Designing a minibinder against a DUF4440 protein

The target, a DUF4440 domain-containing protein from Sphingomonadales: MGYTGPAEDRLAIRELIEAYADAVTRRDAEDWVACWAEDARWEMPDYPEFPPQTGRENIVNLWVSAMAQYPGIMFQAWPGAIEVEGDRAKVRCWTAEVYDQDGDTVRDRGAYEDECVKVDGRWLFSKRSFRNIHKQKQPRGA

The starting 72-residue minibinder: SLEEELYETYAKMFKVFREHRELDDPEEKEEKIRELEELYEEAKRLADESGSDVEKKRVESAYNMLMAAMQS

This is the structural model for those sequences.
């Protein structure tokens, strides 16, 4: 298992994943929302305060309010698998992020199970489902 | 700015949720619910003052999600 389909599509999907991570790190709503298809779905089942969201508008509204919690966030992501078939793709994406919260440095490790669609020559997320793998909290000091 | 104040209010709302999640005492949990309601009224006031339907919708979405999580 690994990377299948045209190289140009796989590169574009890698750049989509990197653009998403860059937008999260800058907490930039415009660049972040641009990664999503209009009728996309975003799920984070390990976070009960974030029920599944459908539609770009709902997704960005949730995200903007929630990102207020994460000053100084650094978000990294990389695909462990990309499977392209026509104008659709599936991705297994690994994530790592660090941020400060409530006096702690928090390190989250997670995974996205993704579906992507190619719309008007651009690859976008049609579904992202996030699972937390491990969360580590460490006091920042006195 | 109204945007900065609203952003800070969101941060406080999520912090109250995180505090509620760590508490065991029902009275302390109920106090956090009241704190969220107060922050929601402030967020709503800021969104109304902004004149932005988008900001109003975000405030309602954030409040509804957090309250549902705290009451479940």
């Amino acid at each position: 298992m690994g990377y299948t389909g045209p190289a140009e599509d796989r590169l574009a999907i890698r750049e989509l994943i990197e653009a998403y991570a860059d937008a999260v790190t800058r907490r930039d709503a415009e660049d972040w929302v641009a990664c999503w298809a209009e009728d996309a779905r975003w799920e984070m089942p390990d976070y009960p305060e974030f029920p599944p969201q459908t539609g770009r508008e709902n997704i960005v509204n949730l995200w903007v309010s929630a990102m207020a919690q994460y000053p100084g966030i650094m978000f990294q992501a990389w695909p462990g698998a990309i499977e392209v078939e026509g104008d659709r793709a599936k991705v297994r994406c690994w994530t790592a992020e660090v941020y400060d919260q409530d006096g702690d440095t928090v390190r989250d490790r997670g995974a996205y199970e993704d579906e992507c669609v190619k719309v008007d020559g651009r690859w976008l997320f049609s579904k992202r489902s996030f699972r937390n793998i491990h969360k580590q909290k460490q006091p920042r000091g006195a | 700015s109204l945007e900065e104040e609203l952003y800070e209010t969101y941060a406080k709302m999520f912090k109250v949720f995180r505090e509620h999640r760590e508490l065991d005492d029902p009275e302390e949990k109920e106090e956090k619910i009241r704190e969220l309601e107060e922050l929601y009224e402030e967020a709503k006031r800021l969104a109304d003052e902004s004149g932005s339907d988008v900001e109003k919708k975000r405030v309602e979405s954030a409040y509804n999600m957090l309250m549902a999580a705290m009451q479940s």

The site centers on a target helix that includes residues E57 to Q69, flanked by target R27, E49, F50, Q53 and D102 in loops and Q101 in a strand. The binder meets it with helix 1, including Y7, F14 and R18, and helix 3, including K57, R58 and M65. All structures and binding effects here are computed, not measured.

Each mutant is made from, and compared with, the template, meaning the best design so far. Residues belong to the binder unless identified as the target's.

1. F14V/L66I, placed in the starting template, shifts predicted binding very unfavorably. F14 lies against target F50, S65, A66 and Q69, while L66 makes no stable contact. The mutant cannot be placed reliably on the target, plausibly because valine is too short to replace the ring.

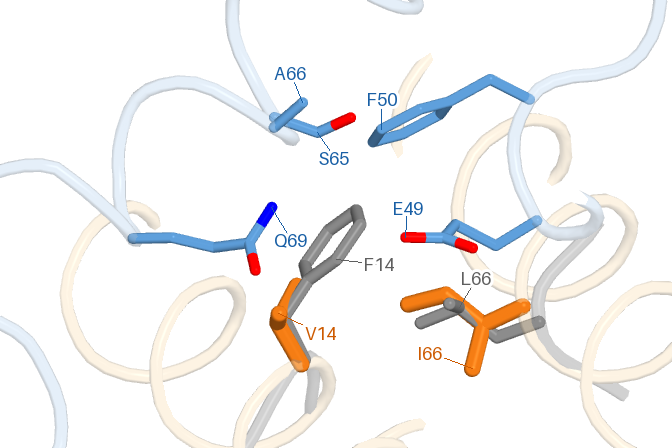
F14V/L66I overlaid on the template's pose, with old side chains gray, new ones orange, and target E49, F50, S65, A66 and Q69 blue. In every panel, a dashed line is a polar contact in that particular model; the text counts only contacts that most of the models share.

2. Introduced into the binder, F14M/K15M gives a predicted affinity that is severely compromised. Flexible methionines replace both the flat ring of F14 and the charge that pairs K15 with target D102. No dependable complex emerges, and either loss could be responsible.

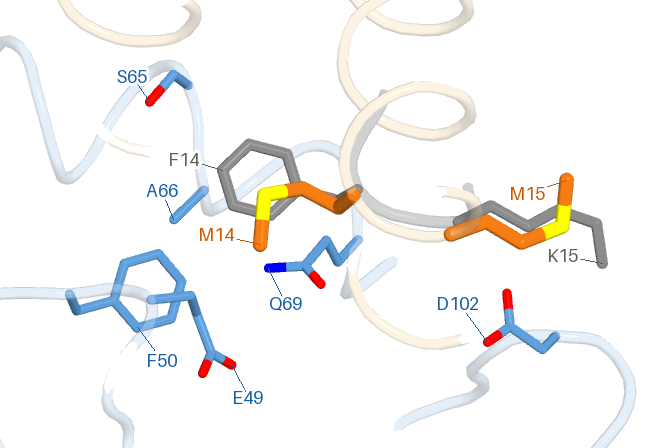
F14M/K15M beside target F50, S65, Q69 and D102.

3. Y7E/R58V is predicted to make a better binder than the template. Y7 rests against target R27 and A68; glutamate keeps the A68 contact and forms a salt bridge to the arginine. On helix 3, valine gives up a hydrogen bond to target N61 but packs against target N61, V64 and now S65. Charge pairing and compact packing may both help. This mutant becomes the template.

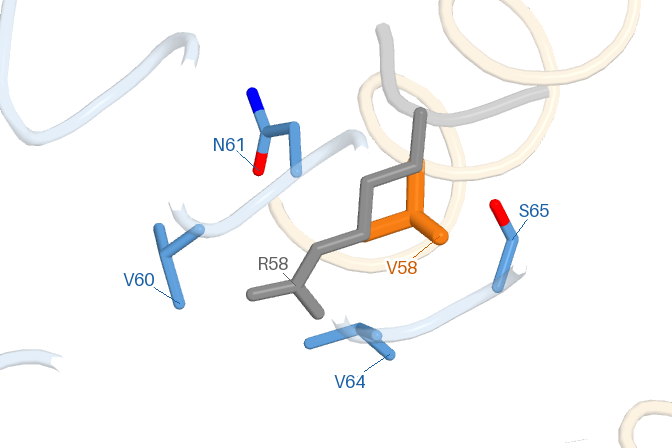
R58V with target V60, N61, V64 and S65.

4. Y10F/V54R, placed in the template, leaves predicted binding about where it was. Either ring at position 10 lies on target S65, suggesting that the hydroxyl is dispensable, and R54 on helix 3 only grazes target V60 and N61. The template stays.

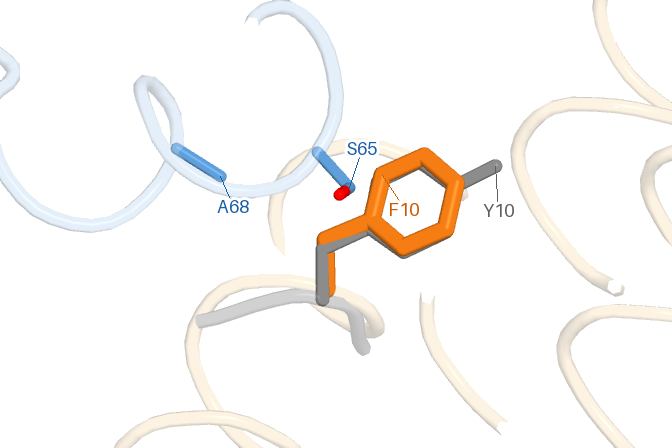
Y10F beside target S65 and A68.

5. Introducing E7L/K15R lowers the computed affinity. Leucine still meets target A68 but cannot pair with target R27, a likely source of the loss. Position 15 only brushes target D102 before and after, while M65 loses contact with target F50.

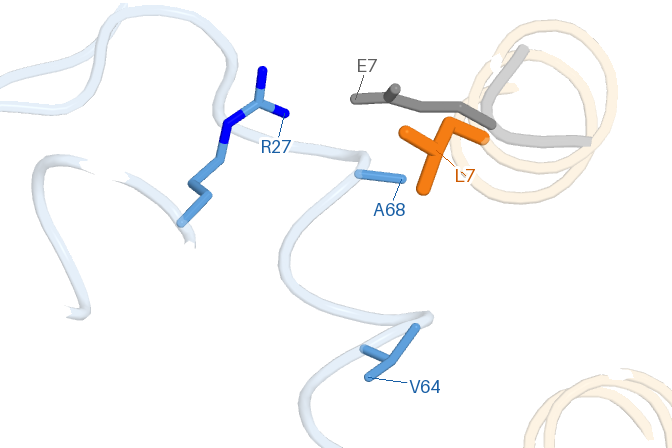
E7L with target R27, V64 and A68.

6. F14S/F17A is expected to be a far poorer binder than the template. It strips helix 1 of the rings that cover target S65, A66 and Q69 (F14) and target E49 (F17). No reliable binding mode remains, probably because the small replacements bury too little surface.

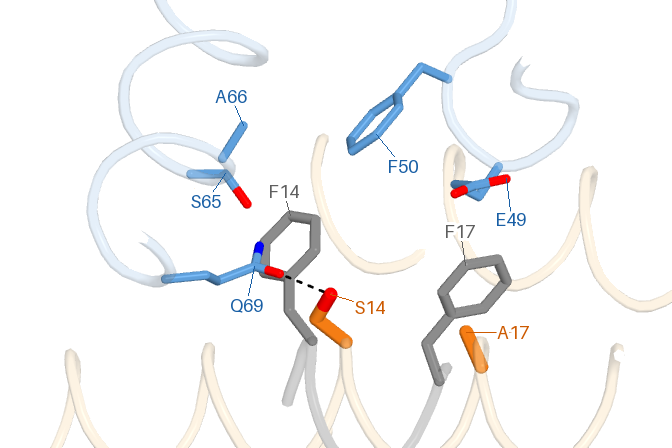
F14S/F17A facing target E49, F50, S65, A66 and Q69.

7. S61W/A69R shifts modelled binding sharply for the worse. On helix 3, S61 hardly reaches the target, whereas tryptophan contacts target Q53, N58, N61 and L62 and hydrogen-bonds to N58. Position 69 trades target E49 for target P51 and the P48 backbone. Despite these additions, R18, V58 and M65 lose their packing on target Q101, N61 and F50, respectively. The extra bulk may disturb the existing fit.

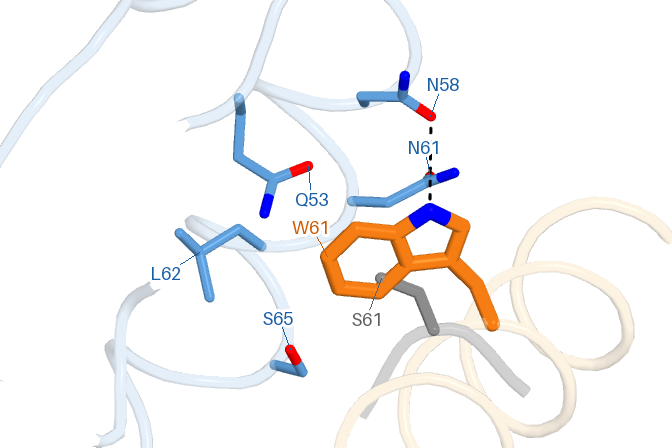
S61W among target Q53, N58, N61, L62 and S65.

8. With E7S/A62G, the predicted affinity is compromised. Serine loses the salt bridge to target R27 and scarcely reaches target A68. Position 62 stays marginal to target S65, although glycine may destabilize helix 3. Like mutant 5, this suggests that the charge on E7 is useful.

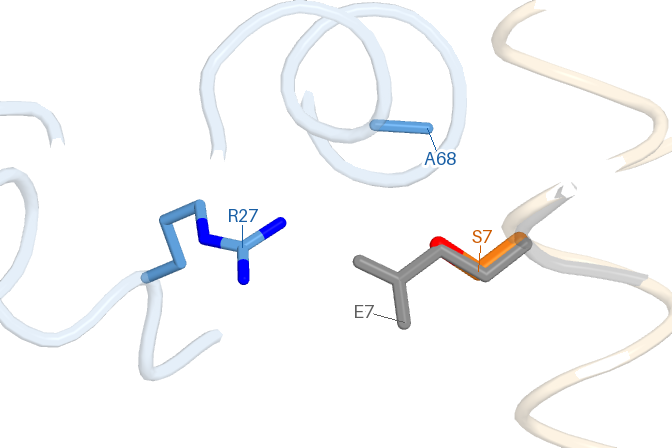
E7S near target R27 and A68.

9. F14R/S61L is predicted to be a much weaker binder than the template. No convincing complex forms. Arginine puts a charge where the ring lay against target S65, A66 and Q69, and burying it would probably be costly. The effect of L61 cannot be separated out.

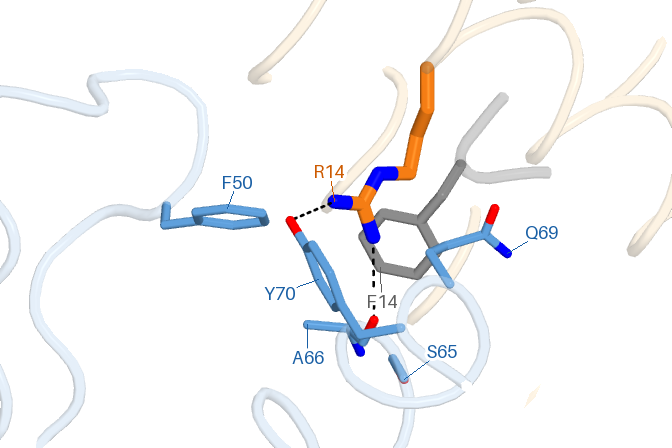
F14R with target F50, S65, A66, Q69 and Y70.

10. K15R/R18K, placed in the template, strongly impairs predicted binding. R18 hydrogen-bonds to target Q69, lies along target Q101 and pairs with target D102; lysine keeps only the hydrogen bond. R15 takes over the salt bridge, and A69 loses target E49. Positive charge alone seems insufficient, and the reach and broad guanidinium group of arginine may be needed at position 18 itself.

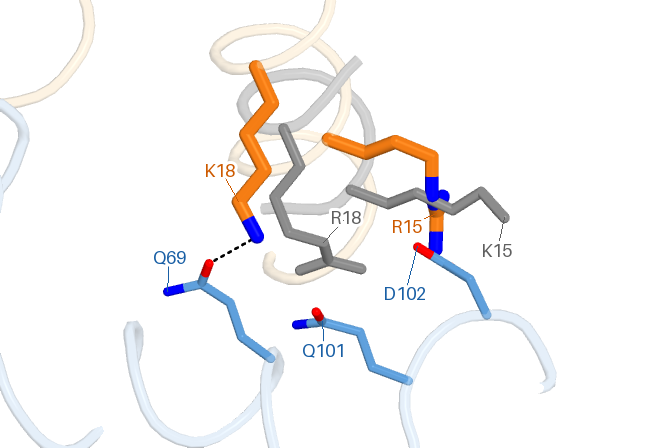
K15R/R18K beside target Q69, Q101 and D102.

11. Introduced into the binder, F14W/S61Q gives a predicted affinity that is improved. The larger indole keeps target S65, A66 and Q69, extends to target F50 and L62, and hydrogen-bonds to target S65, including its backbone, which phenylalanine cannot do. Glutamine spans a gap that serine leaves, packing against target N61 and L62 and hydrogen-bonding to target Q53 and the backbone of target N58 and L62. Either mutation could supply the gain, and both enter the template.

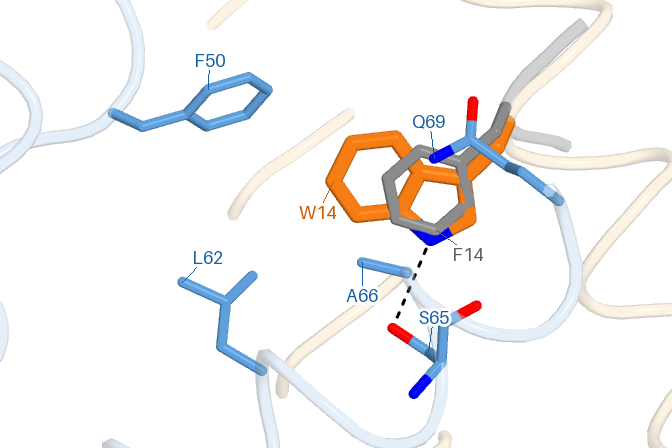
F14W among target F50, L62, S65, A66 and Q69.

12. V54R/E55Y is expected to bind far more poorly than the new template. Neither helix 3 position holds the target before or after, yet the binder shifts. E7 leaves target R27, and both E7 and A11 leave target A68. New contacts, including a salt bridge from E22 to target K137, apparently do not compensate.

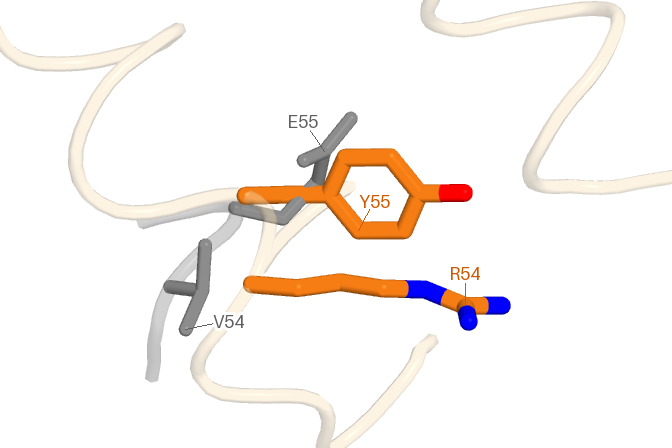
V54R/E55Y with the template overlaid on the new pose and no target residue near enough to draw.

13. H20L/V54R shifts computed binding very unfavorably. Neither position 20 on helix 1 nor position 54 steadily engages the target, but the binder again moves and sheds the same E7 and A11 contacts. The shared V54R is a suspect, although it is tolerated in mutant 4, so any harm would depend on its partner mutation or the template.

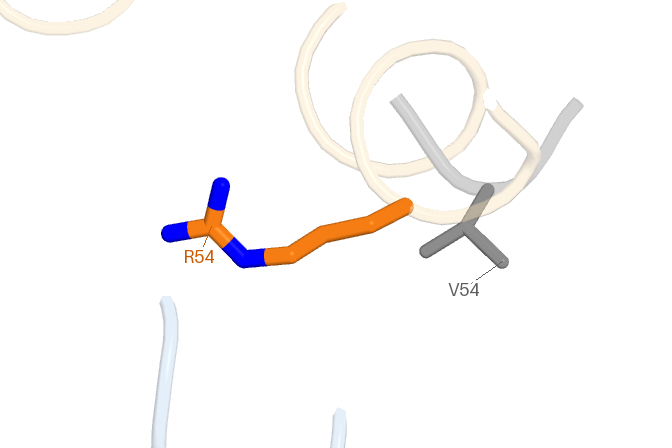
V54R with the template overlaid on the new pose and no target residue in range.

14. Introducing E55Y/M67L greatly reduces the modelled affinity. Both helix 3 positions lack stable target contacts. Even so, E7 and A11 lose target A68 and W14 loses target L62, while N64 and A68 of the binder gain target P51 and E49, respectively. The effect appears indirect, and its cause is unclear.

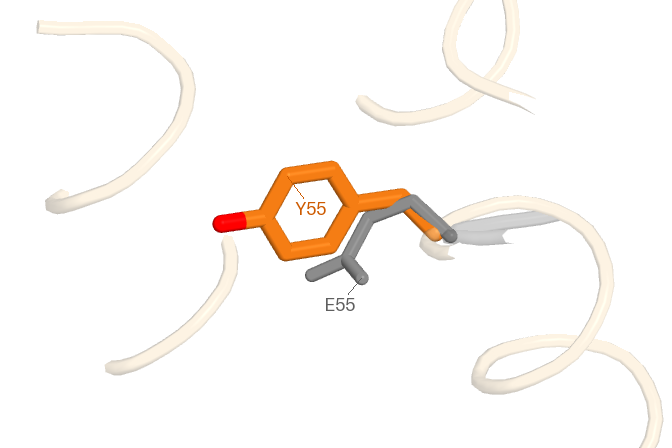
E55Y with the template overlaid on the new pose and no target residue close enough to show.

15. W14L/R18W is predicted to be a far poorer binder than the template. Leucine lacks the indole's breadth and its hydrogen bonding to target S65, and tryptophan cannot form the salt bridge to target D102. Either change could explain why the mutant finds no well-defined position on the target.

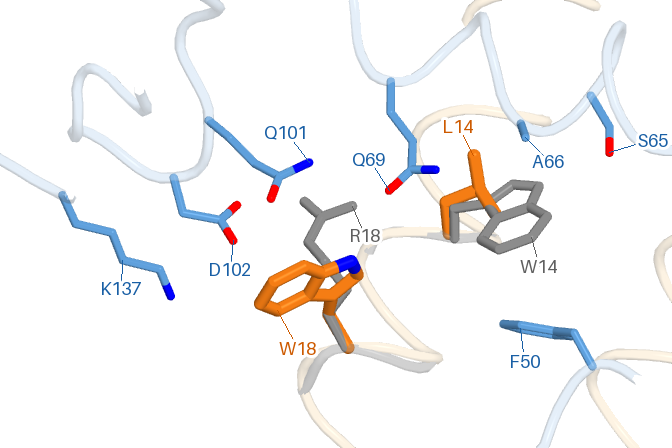
W14L/R18W overlaid on the template's pose, with target F50, S65, Q69, Q101 and D102.

16. E8D/S72Q leaves predicted binding essentially unchanged. Position 8 on helix 1 stays out of the interface, and the C-terminal glutamine gains only a glancing contact with target E49. Neither mutation is carried forward.

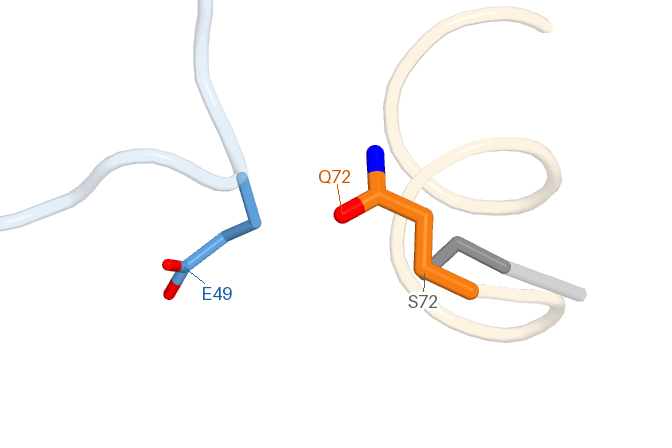
S72Q near target E49.

17. With V58P/M65Q, the expected affinity is reduced. Proline keeps target N61 and V64, loses target S65 and may strain helix 3. Q65 keeps target L62 but trades target F50 for P51, and its polar amide probably suits this nonpolar patch less well than methionine. F17 also loses target F50, and Q61 loses its hydrogen bond to the target L62 backbone.

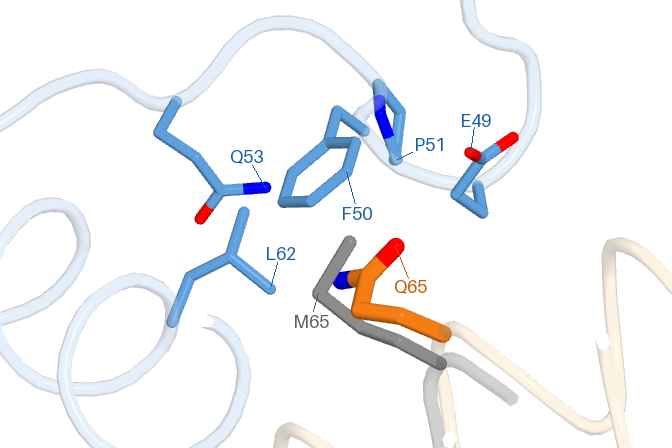
M65Q with target E49, F50, P51, Q53 and L62.

18. W14Y/V58L is modelled as a much poorer binder than the template. No trustworthy complex is available to explain why. Tyrosine's hydroxyl may fit badly where the indole lay, or leucine may crowd target N61, V64 and S65, against which valine packs.

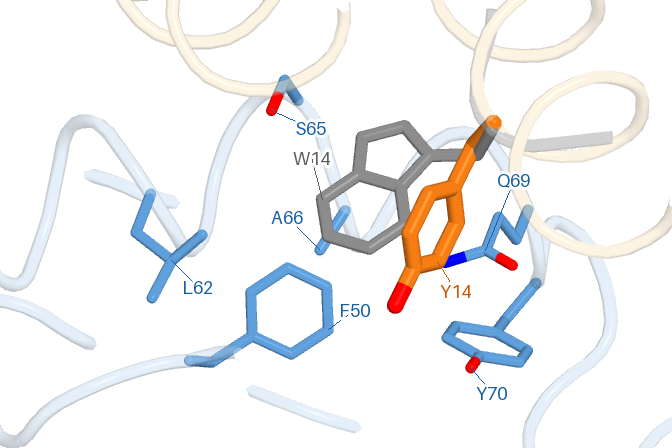
W14Y overlaid on the template's pose, with target F50, L62, S65, A66 and Q69.

19. E55N/N64E, placed in the template, shifts predicted binding heavily for the worse. The binder no longer settles reliably on the target. Neither original helix 3 residue makes a stable target contact, so the contacts do not explain this result.

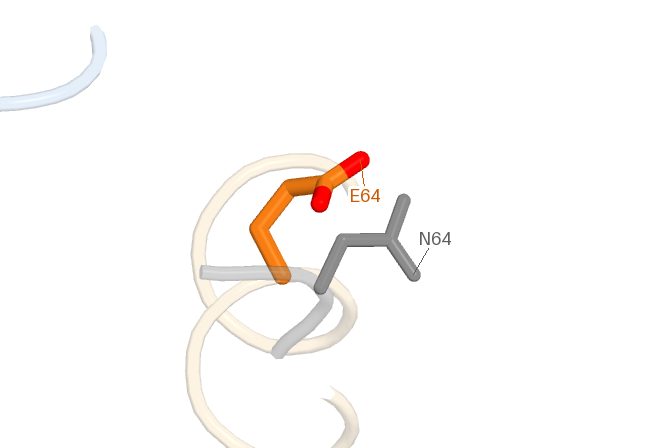
N64E overlaid on the template's pose, with no target residue near enough to draw.

The best design is mutant 11, which carries Y7E/F14W/R58V/S61Q. Its interface is modelled with confidence, and it is predicted to bind far better than the starting design.

Its sequence: SLEEELEETYAKMWKVFREHRELDDPEEKEEKIRELEELYEEAKRLADESGSDVEKKVVEQAYNMLMAAMQS

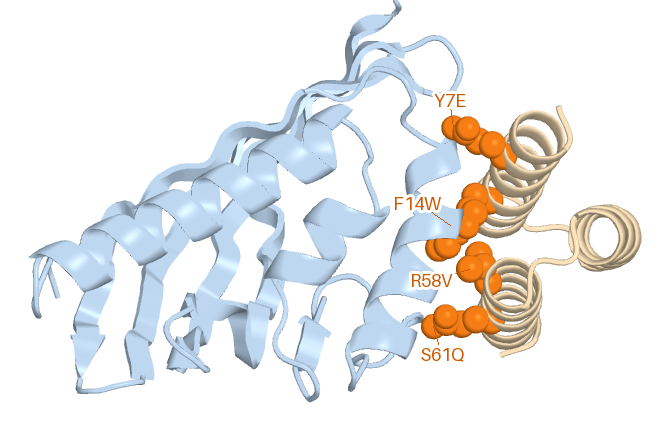
The final complex, with the target pale blue, the binder pale orange and the side chains of Y7E/F14W/R58V/S61Q as orange spheres.

For this target, the predictions favor a large aromatic anchor at binder position 14, preferably tryptophan, which covers target F50 and the helix surface from L62 to Q69 while hydrogen-bonding to target S65. Complementary charges flank it: glutamate at 7 for target R27, and arginine at 18 for target D102. On helix 3 they favor a compact valine at 58, a hydrogen-bonding glutamine at 61 and a nonpolar methionine at 65. Rings at 10 and 17 add packing, and R21 and K57 pair with target E49 and E57, respectively.

The predictions disfavor mutants that put a nonaromatic residue or tyrosine at 14, replace E7 or R18, add bulk at 61 and 69 together, or place glycine or proline within helix 3. Every mutant altered at E55 also fares badly, so a position without target contacts is not necessarily free to vary. Because all mutations come in pairs, each single-residue preference remains an inference.